# Substitutions in a minibinder against a Tetranychidae MSS4 homolog

The starting design was a 77-residue minibinder that laid one strand along a strand of its target, the guanine nucleotide exchange factor MSS4 homolog from Tetranychidae. All structures here were modeled, so every effect on binding is a prediction, not a measurement.

Target sequence: MEQAAQSDVVQFNESKIICKKCSCLILRPKQAKFIEKKIELPVVATRKDEDCVKEVLNNHLLVESIYTYENMGFSNTVEGVKYLVCAECEYGPVGCMNNNEKTSFLSLDRVIQEKE

Starting binder: GSSSSSSLFVFLTINKKKWEKEGLSESMQEVFVAFVIGDFERVRELLRRDISKEELRKYFKLFFGDDVAELFDEVFE

This is the structural model for those sequences.
């Protein structure tokens, strides 16, 4: 099952999504919608001089309910936003969720779409 | 100076494999999700239904640890 489903309509992830660091399962196939949206996330940094650096990422999966995640950790709220990390190894941030909302965004640059 | 941005703490986690392995009911999973997103009014509403608080406390302790389970008891009785 390749990229043959690149139509104009909203598409779901065809591959499972796994953590870049520990390969744990985050999302099963067909559970979240691809979306293009400018979202600012802290870089995946060491503890020192990069913890306040942010970058804009454009490609995400929109997850309608956090119940959809197989494995996900949720941070404290920082300026109205909770950040998402791998629940197994805390690698992240891999996405974000606005406070008091059920939808969240998982950034494609921060995870692996495992086709094999 | 004053510390820069706040450090991120992982407050709550979802781990479906572990939840299913332990037999967490759909009702109790709904409480877990509401608690994770901080919707405490929803948590209180769900607790008014016939959900066993003692079983729920057991699962909170199992999945979130003693500190979170004690916090739950303080906030939600």
């Amino acid at each position: 099952m390749e990229q043959a489903a690149q139509s104009d309509v909203v598409q779901f992830n065809e591959s499972k999504i796994i953590c870049k660091k520990c390969s744990c399962l985050i999302l099963r196939p067909k559970q979240a919608k691809f979306i293009e949206k400018k979202i600012e996330l802290p870089v995946v940094a060491t503890r020192k001089d990069e913890d306040c650096v942010k970058e804009v990422l454009n490609n995400h999966l929109l997850v309608e309910s956090i119940y959809t995640y197989e494995n996900m950790g949720f941070s404290n709220t920082v300026e109205g936003v909770k950040y998402l990390v791998c629940a197994e190894c805390e690698y992240g941030p891999v996405g974000c969720m606005n406070n008091n909302e059920k939808t969240s965004f998982l950034s494609l640059d921060r995870v692996i779409q495992e086709k094999e | 100076g004053s510390s820069s941005s706040s450090s991120l703490f992982v407050f709550l986690t979802i781990n479906k494999k572990k939840w299913e392995k332990e037999g967490l009911s759909e009702s109790m999973q709904e409480v877990f999700v509401a608690f994770v997103i901080g919707d405490f009014e929803r948590v209180r509403e769900l607790l008014r239904r016939d959900i066993s608080k003692e079983e729920l406390r057991k699962y909170f302790k199992l999945f979130f640890g003693d500190d979170v389970a004690e916090l739950f008891d303080e906030v939600f009785e």

Residues belong to the binder unless marked as the target's. The backbones of F9, F11, L12, I14 and K16 hydrogen-bonded along target N76, F74, M72 and E70. Beside this pairing, I14 and the second helix's V33 and V36 covered a hydrophobic patch formed by target I66, Y67 and F74. At the rim, Q29 hydrogen-bonded to target Y67, and D39 formed a salt bridge with target K102.

## S5→D + K16→F

The S5→D + K16→F mutant was about as likely to bind as the start, by the model, and was not kept. In the first helix, F16 still lay against target Y67 but lost lysine's hydrogen bonds, and several strand-region bonds disappeared too. Position 5 made no lasting contact. These losses carried surprisingly little net cost.

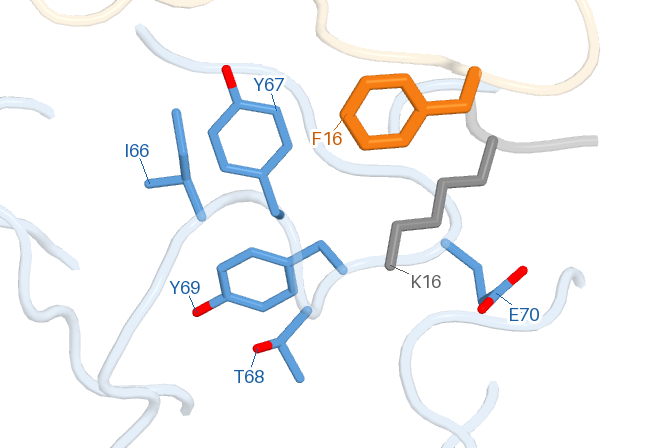
K16→F beside target I66 through E70, with the old side chain gray, the new one orange and target residues blue. In every panel, a dashed line is a polar contact in that particular model; the discussion ignores those that don't recur across predictions.

## S5→K + F9→G

With S5→K + F9→G, the prediction held level and the start remained the best design so far. Loop residue F9 had rested on target N76 and hydrogen-bonded to it, whereas glycine only grazed that area. K5 found no partner. The ring at position 9 therefore seemed dispensable.

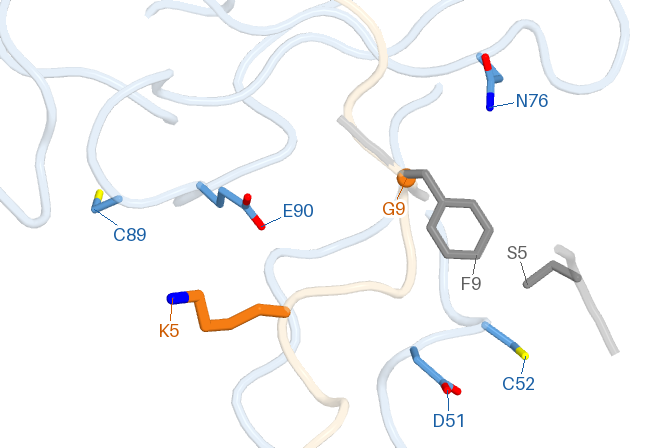
F9→G and S5→K with target D51, C52, N76, C89 and E90.

## K16→E + Q29→V + V36→A

K16→E + Q29→V + V36→A was disfavored by the calculation, and the binder could not be placed reliably. Glutamate may have been repelled by target E70, valine could not reproduce glutamine's hydrogen bond to target Y67, and alanine offered less hydrophobic surface. Any of these could have contributed.

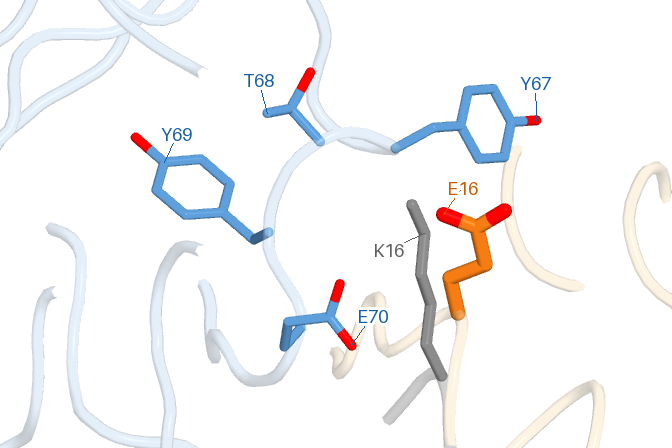
K16→E near target Y67, T68, Y69 and E70.

## I14→L + D39→Y

By the model, I14→L + D39→Y was less likely to bind, and its placement was uncertain. Leucine branches farther from the backbone than isoleucine and may have fitted target I66 and F74 less well. Tyrosine also removed the charge paired with target K102, so the cause remained ambiguous.

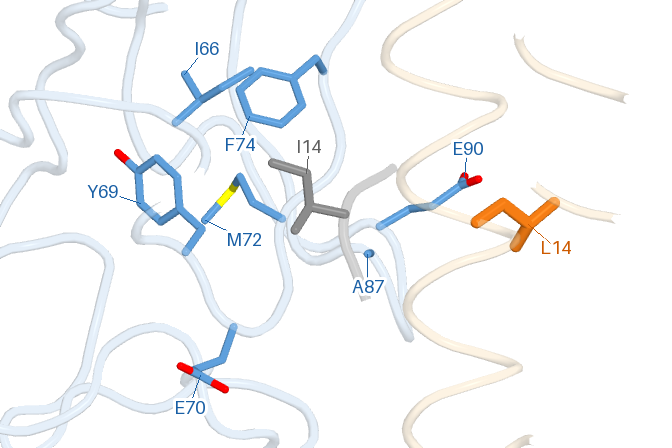
I14→L laid onto the earlier design's pose, near target I66, M72 and F74.

## S4→Y + V36→S

The calculation was indifferent to S4→Y + V36→S, so the start was retained. Serine gave up valine's contacts with target I66 and F74, while Y4, in the N-terminal tail, brushed target D51 and V85. A new backbone hydrogen bond from S7 to target N76 may have offset the loss.

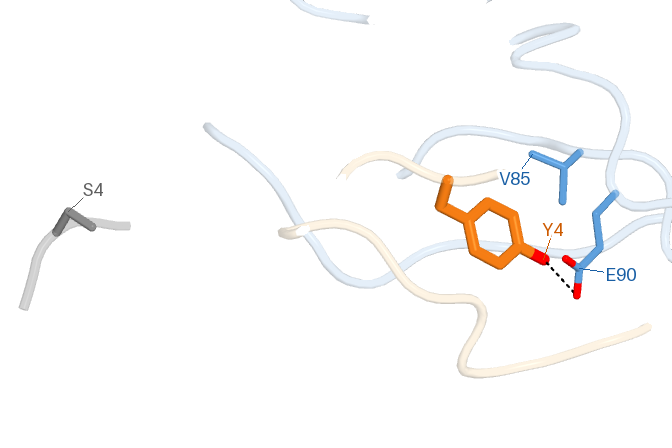
S4→Y near target V85 and E90, with the old binder laid onto the new pose.

## V10→L + I37→Q

V10→L + I37→Q was favored by the calculation and became the best design so far. Just before the strand, the longer leucine kept valine's contacts with target G73 and E90. In the second helix, Q37 stayed on target I66 but left target K102, while I14 gained contact with target Y69. A subtle reseating may have helped, though neither substitution was tested alone.

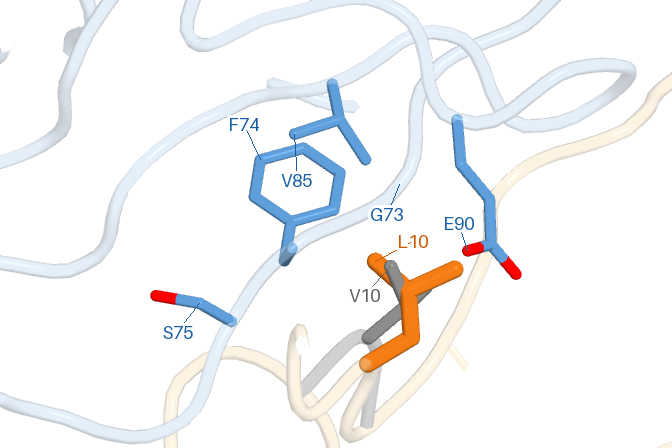
V10→L among target G73, F74, S75, V85 and E90.

## I14→G + K16→R

The I14→G + K16→R mutant was far less likely to bind, by the model, which found no dependable pose. Glycine removed the side chain lying on target Y69 and F74 and probably loosened the strand. Arginine preserved the positive charge, but perhaps not the geometry of lysine's salt bridge with target E70.

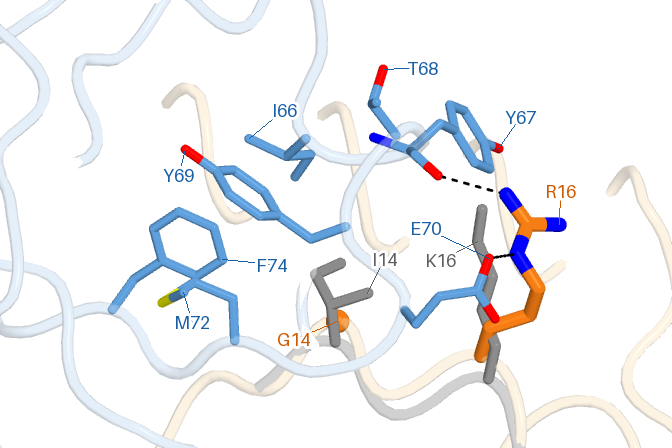
I14→G and K16→R with target I66, Y67, Y69, E70, M72 and F74.

## S4→D + N15→L + E26→D

S4→D + N15→L + E26→D was strongly disfavored by the calculation, leaving the pose unresolved. Of the original residues, only the strand's N15 had a steady partner, hydrogen-bonding to target E88. Leucine's side chain cannot make that bond, a plausible cause, although the two aspartates may also have mattered.

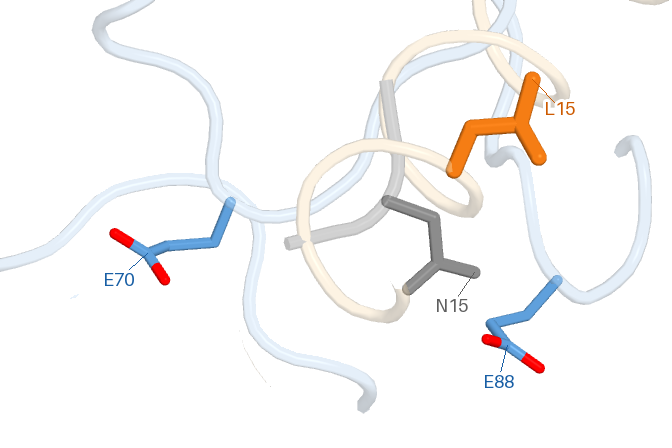
N15→L superimposed on the earlier design's pose, beside target E70 and E88.

## K16→Y + V33→T + D39→V

After K16→Y + V33→T + D39→V, modeled binding was much less likely and no convincing arrangement emerged. The substitutions removed charges paired with target E70 and K102 and put a hydroxyl where V33 had met target I66 and Y67. Since phenylalanine had been tolerated at 16, an aromatic ring there seemed an incomplete explanation.

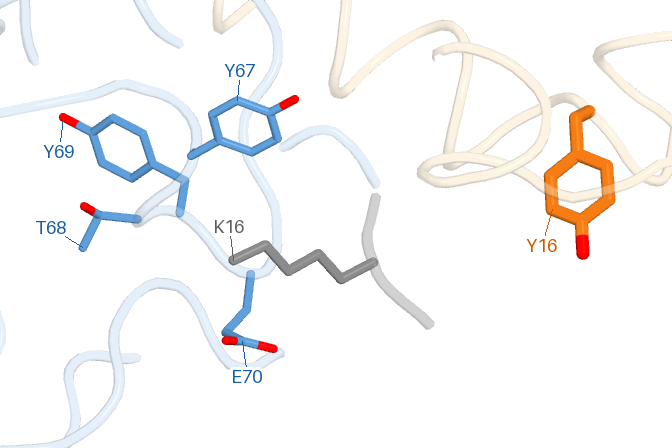
K16→Y laid onto the earlier design's pose, next to target Y67 through E70.

## F9→Y + G38→E

F9→Y + G38→E made binding more likely, by the model, and both were carried forward. In the loop after the second helix, E38 lay against target K82 and formed a salt bridge where glycine had offered no steady contact. Y9 only skimmed target N76, making the new charge pair the likelier explanation.

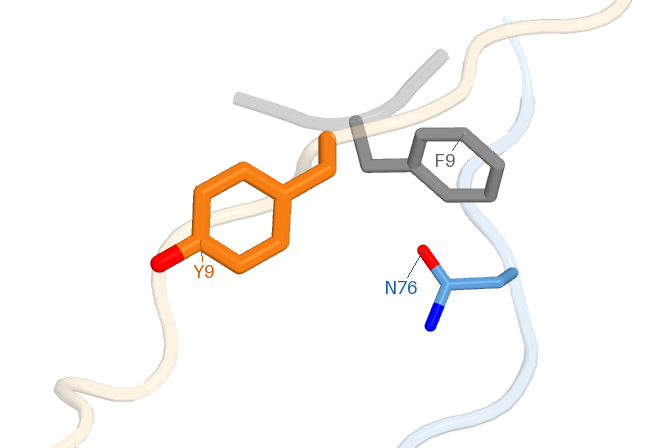
F9→Y beside target N76.

## S7→N + D50→L + E55→A

The S7→N + D50→L + E55→A mutant was heavily disfavored by the calculation. N7 and Y9 gained hydrogen bonds to target N76, I14 lost contact with target I66, and positions 50 and 55 stayed off the interface. The contacts did not readily explain so large a drop.

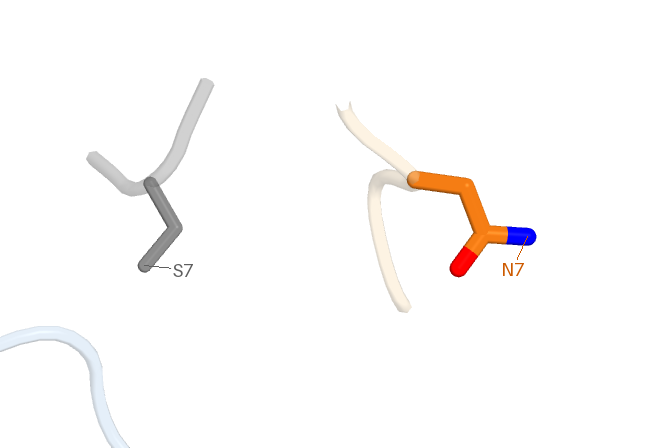
S7→N with the old binder laid onto the new pose and no target residue close enough to draw.

## S4→G + Q29→K + F64→W

S4→G + Q29→K + F64→W was favored by the calculation, giving a new best design so far. K29 lost glutamine's hydrogen bond to target Y67 and hardly reached that residue, but E26, a helical turn away, took over the bond. Positions 4 and 64 had no steady target contact, so any contribution from them was presumably indirect.

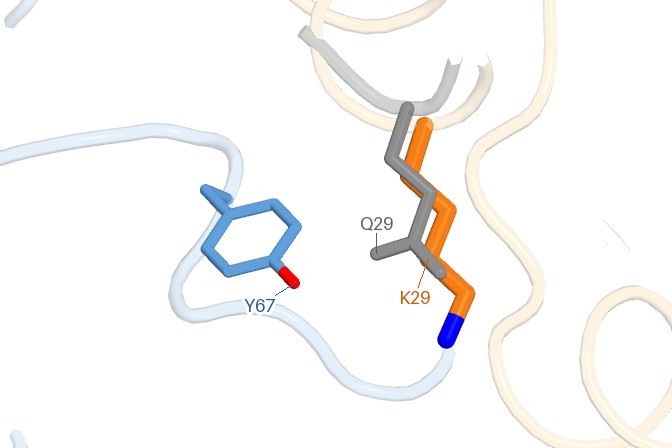
Q29→K next to target Y67.

## S25→T + V36→I + D66→A

With S25→T + V36→I + D66→A, the design was more likely to bind, by the model, and all three were kept. I36 met target I66 and F74 as valine had, perhaps filling the space better, although serine had earlier been tolerated there. L10 also gained a backbone hydrogen bond with target N76. T25 and A66 remained outside the interface.

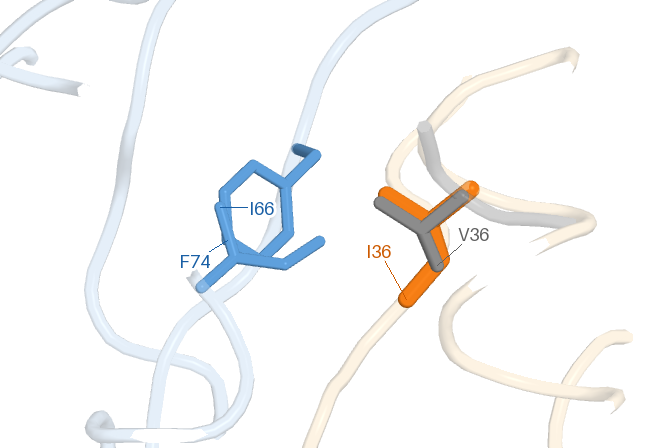
V36→I against target I66 and F74.

## L10→N + L12→V

L10→N + L12→V left the prediction essentially unchanged and was not adopted. N10 lost the backbone bond with target N76, while V12 preserved the one with target F74. Strand pairing uses main-chain atoms, which may explain why another strand-compatible side chain was accepted at 12.

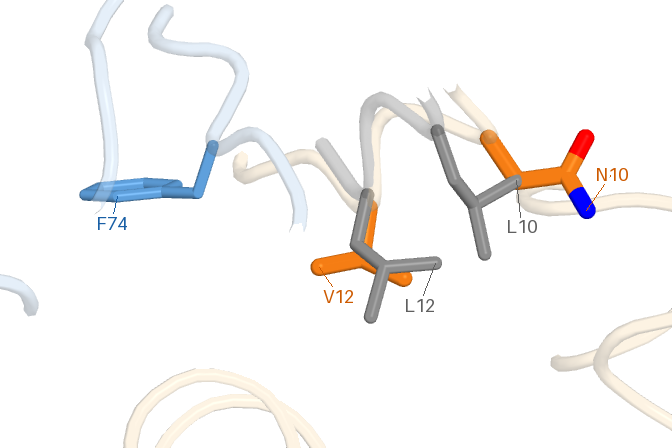
L10→N and L12→V with target F74.

## S3→F + F11→I

The S3→F + F11→I mutant was favored by the calculation and became the best design so far. Where serine had made no lasting contact, F3 settled against target Y83, V85, G92 and P93, a surface suited to a nonpolar ring. I11, a branched residue well suited to strands, added target G73 and F74 to existing contacts with target S75 and V85. S7 and L8 also reached target V78. Either substitution could have driven the gain.

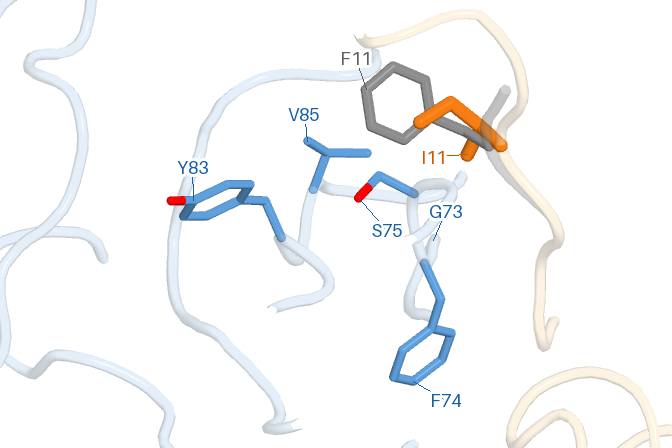
F11→I among target G73, F74, S75, Y83 and V85.

## G1→S + F3→Y + I14→T

G1→S + F3→Y + I14→T was far less likely to bind, by the model. Y3 left the patch phenylalanine had occupied, S1 made no steady contact, and S7 and L8 lost target V78. T14 kept its backbone bond with target M72 but no longer covered target I66 and F74. Adding polarity at two hydrophobic sites was the probable cost.

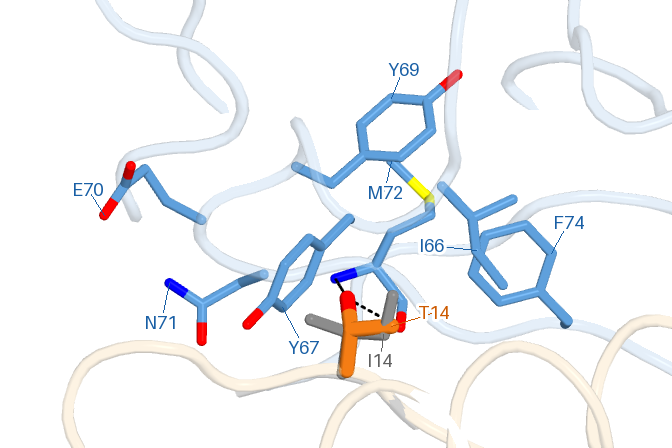
I14→T near target I66, Y69, M72 and F74.

## F3→W + L8→N + K16→W

F3→W + L8→N + K16→W was sharply disfavored by the calculation. W3 still covered the tail's patch, but both N8 and S7 lost target V78. W16 stayed against target Y67 and E70 without lysine's salt bridge or backbone bond to the latter. F16 had shed similar bonds harmlessly, so tryptophan's bulk or the disturbed tail may have mattered more.

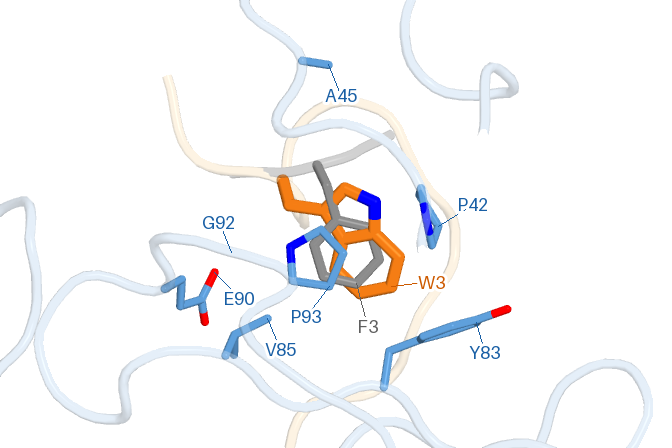
F3→W with target P42, Y83, V85, G92 and P93.

## S2→N + E70→R

The binder substitutions S2→N + E70→R were neither favored nor disfavored by the calculation, and were dropped. N2 lost serine's hydrogen bond to the backbone of target E90 and its contact with target Y91, suggesting that these added little. Position 70, in the fifth helix, stayed clear of the target.

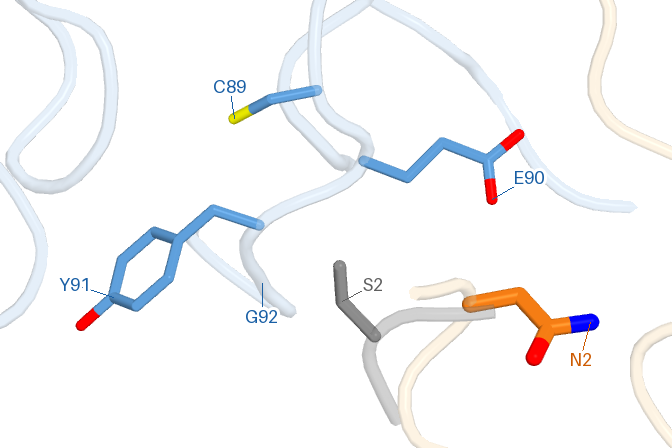
S2→N near target C89, E90, Y91 and G92.

## L12→Y + N15→D + K29→L

By the model, L12→Y + N15→D + K29→L was much less likely to bind. Y12 kept its backbone bond with target F74, and L29 still touched target Y67. D15, however, replaced a hydrogen bond to target E88 with a nearby like charge. Repulsion was a reasonable suspect, though tail contacts also shifted.

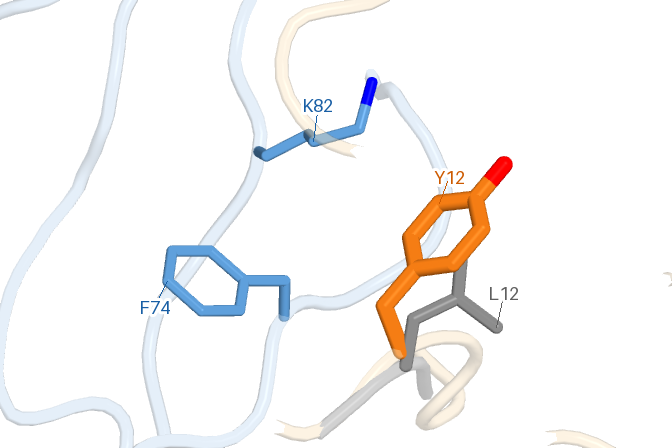
L12→Y with target F74 and K82.

## The final design and what the target wants

The overall best design emerged from the S3→F + F11→I step and was far more likely to bind than the start, by the model. It carried S3→F + S4→G + F9→Y + V10→L + F11→I + S25→T + Q29→K + V36→I + I37→Q + G38→E + F64→W + D66→A.

Final binder: GSFGSSSLYLILTINKKKWEKEGLTESMKEVFVAFIQEDFERVRELLRRDISKEELRKYFKLFWGADVAELFDEVFE

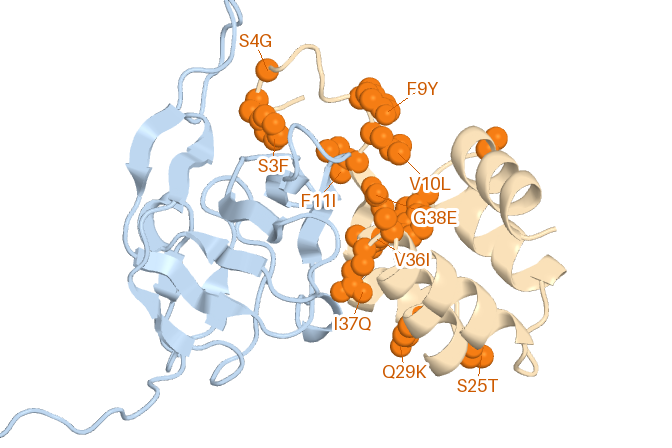
The final complex, with the target pale blue, the binder pale orange and side chains that differ from the start as orange spheres.

The predictions favored a binder whose backbone paired along target E70 to N76, with hydrophobic side chains flanking the seam. On one side, isoleucines at 14 and 36 and valine at 33 covered target I66, Y67 and F74. On the other, isoleucine at 11 and phenylalanine at 3 engaged the surface around target V85. Around these, the favored designs carried complementary polar groups: asparagine at 15 for target E88, lysine at 16 for target E70, and glutamates at 26 and 38 for target Y67 and K82, respectively.

Positions 2, 4, 5, 9 and 10 appeared permissive. The predictions argued against replacing I14, putting an acidic or nonpolar residue at 15, or exchanging F3 for a more polar or larger ring. Among replacements for K16, only phenylalanine came without a predicted loss. Because substitutions always arrived in groups, each of these preferences remains an inference.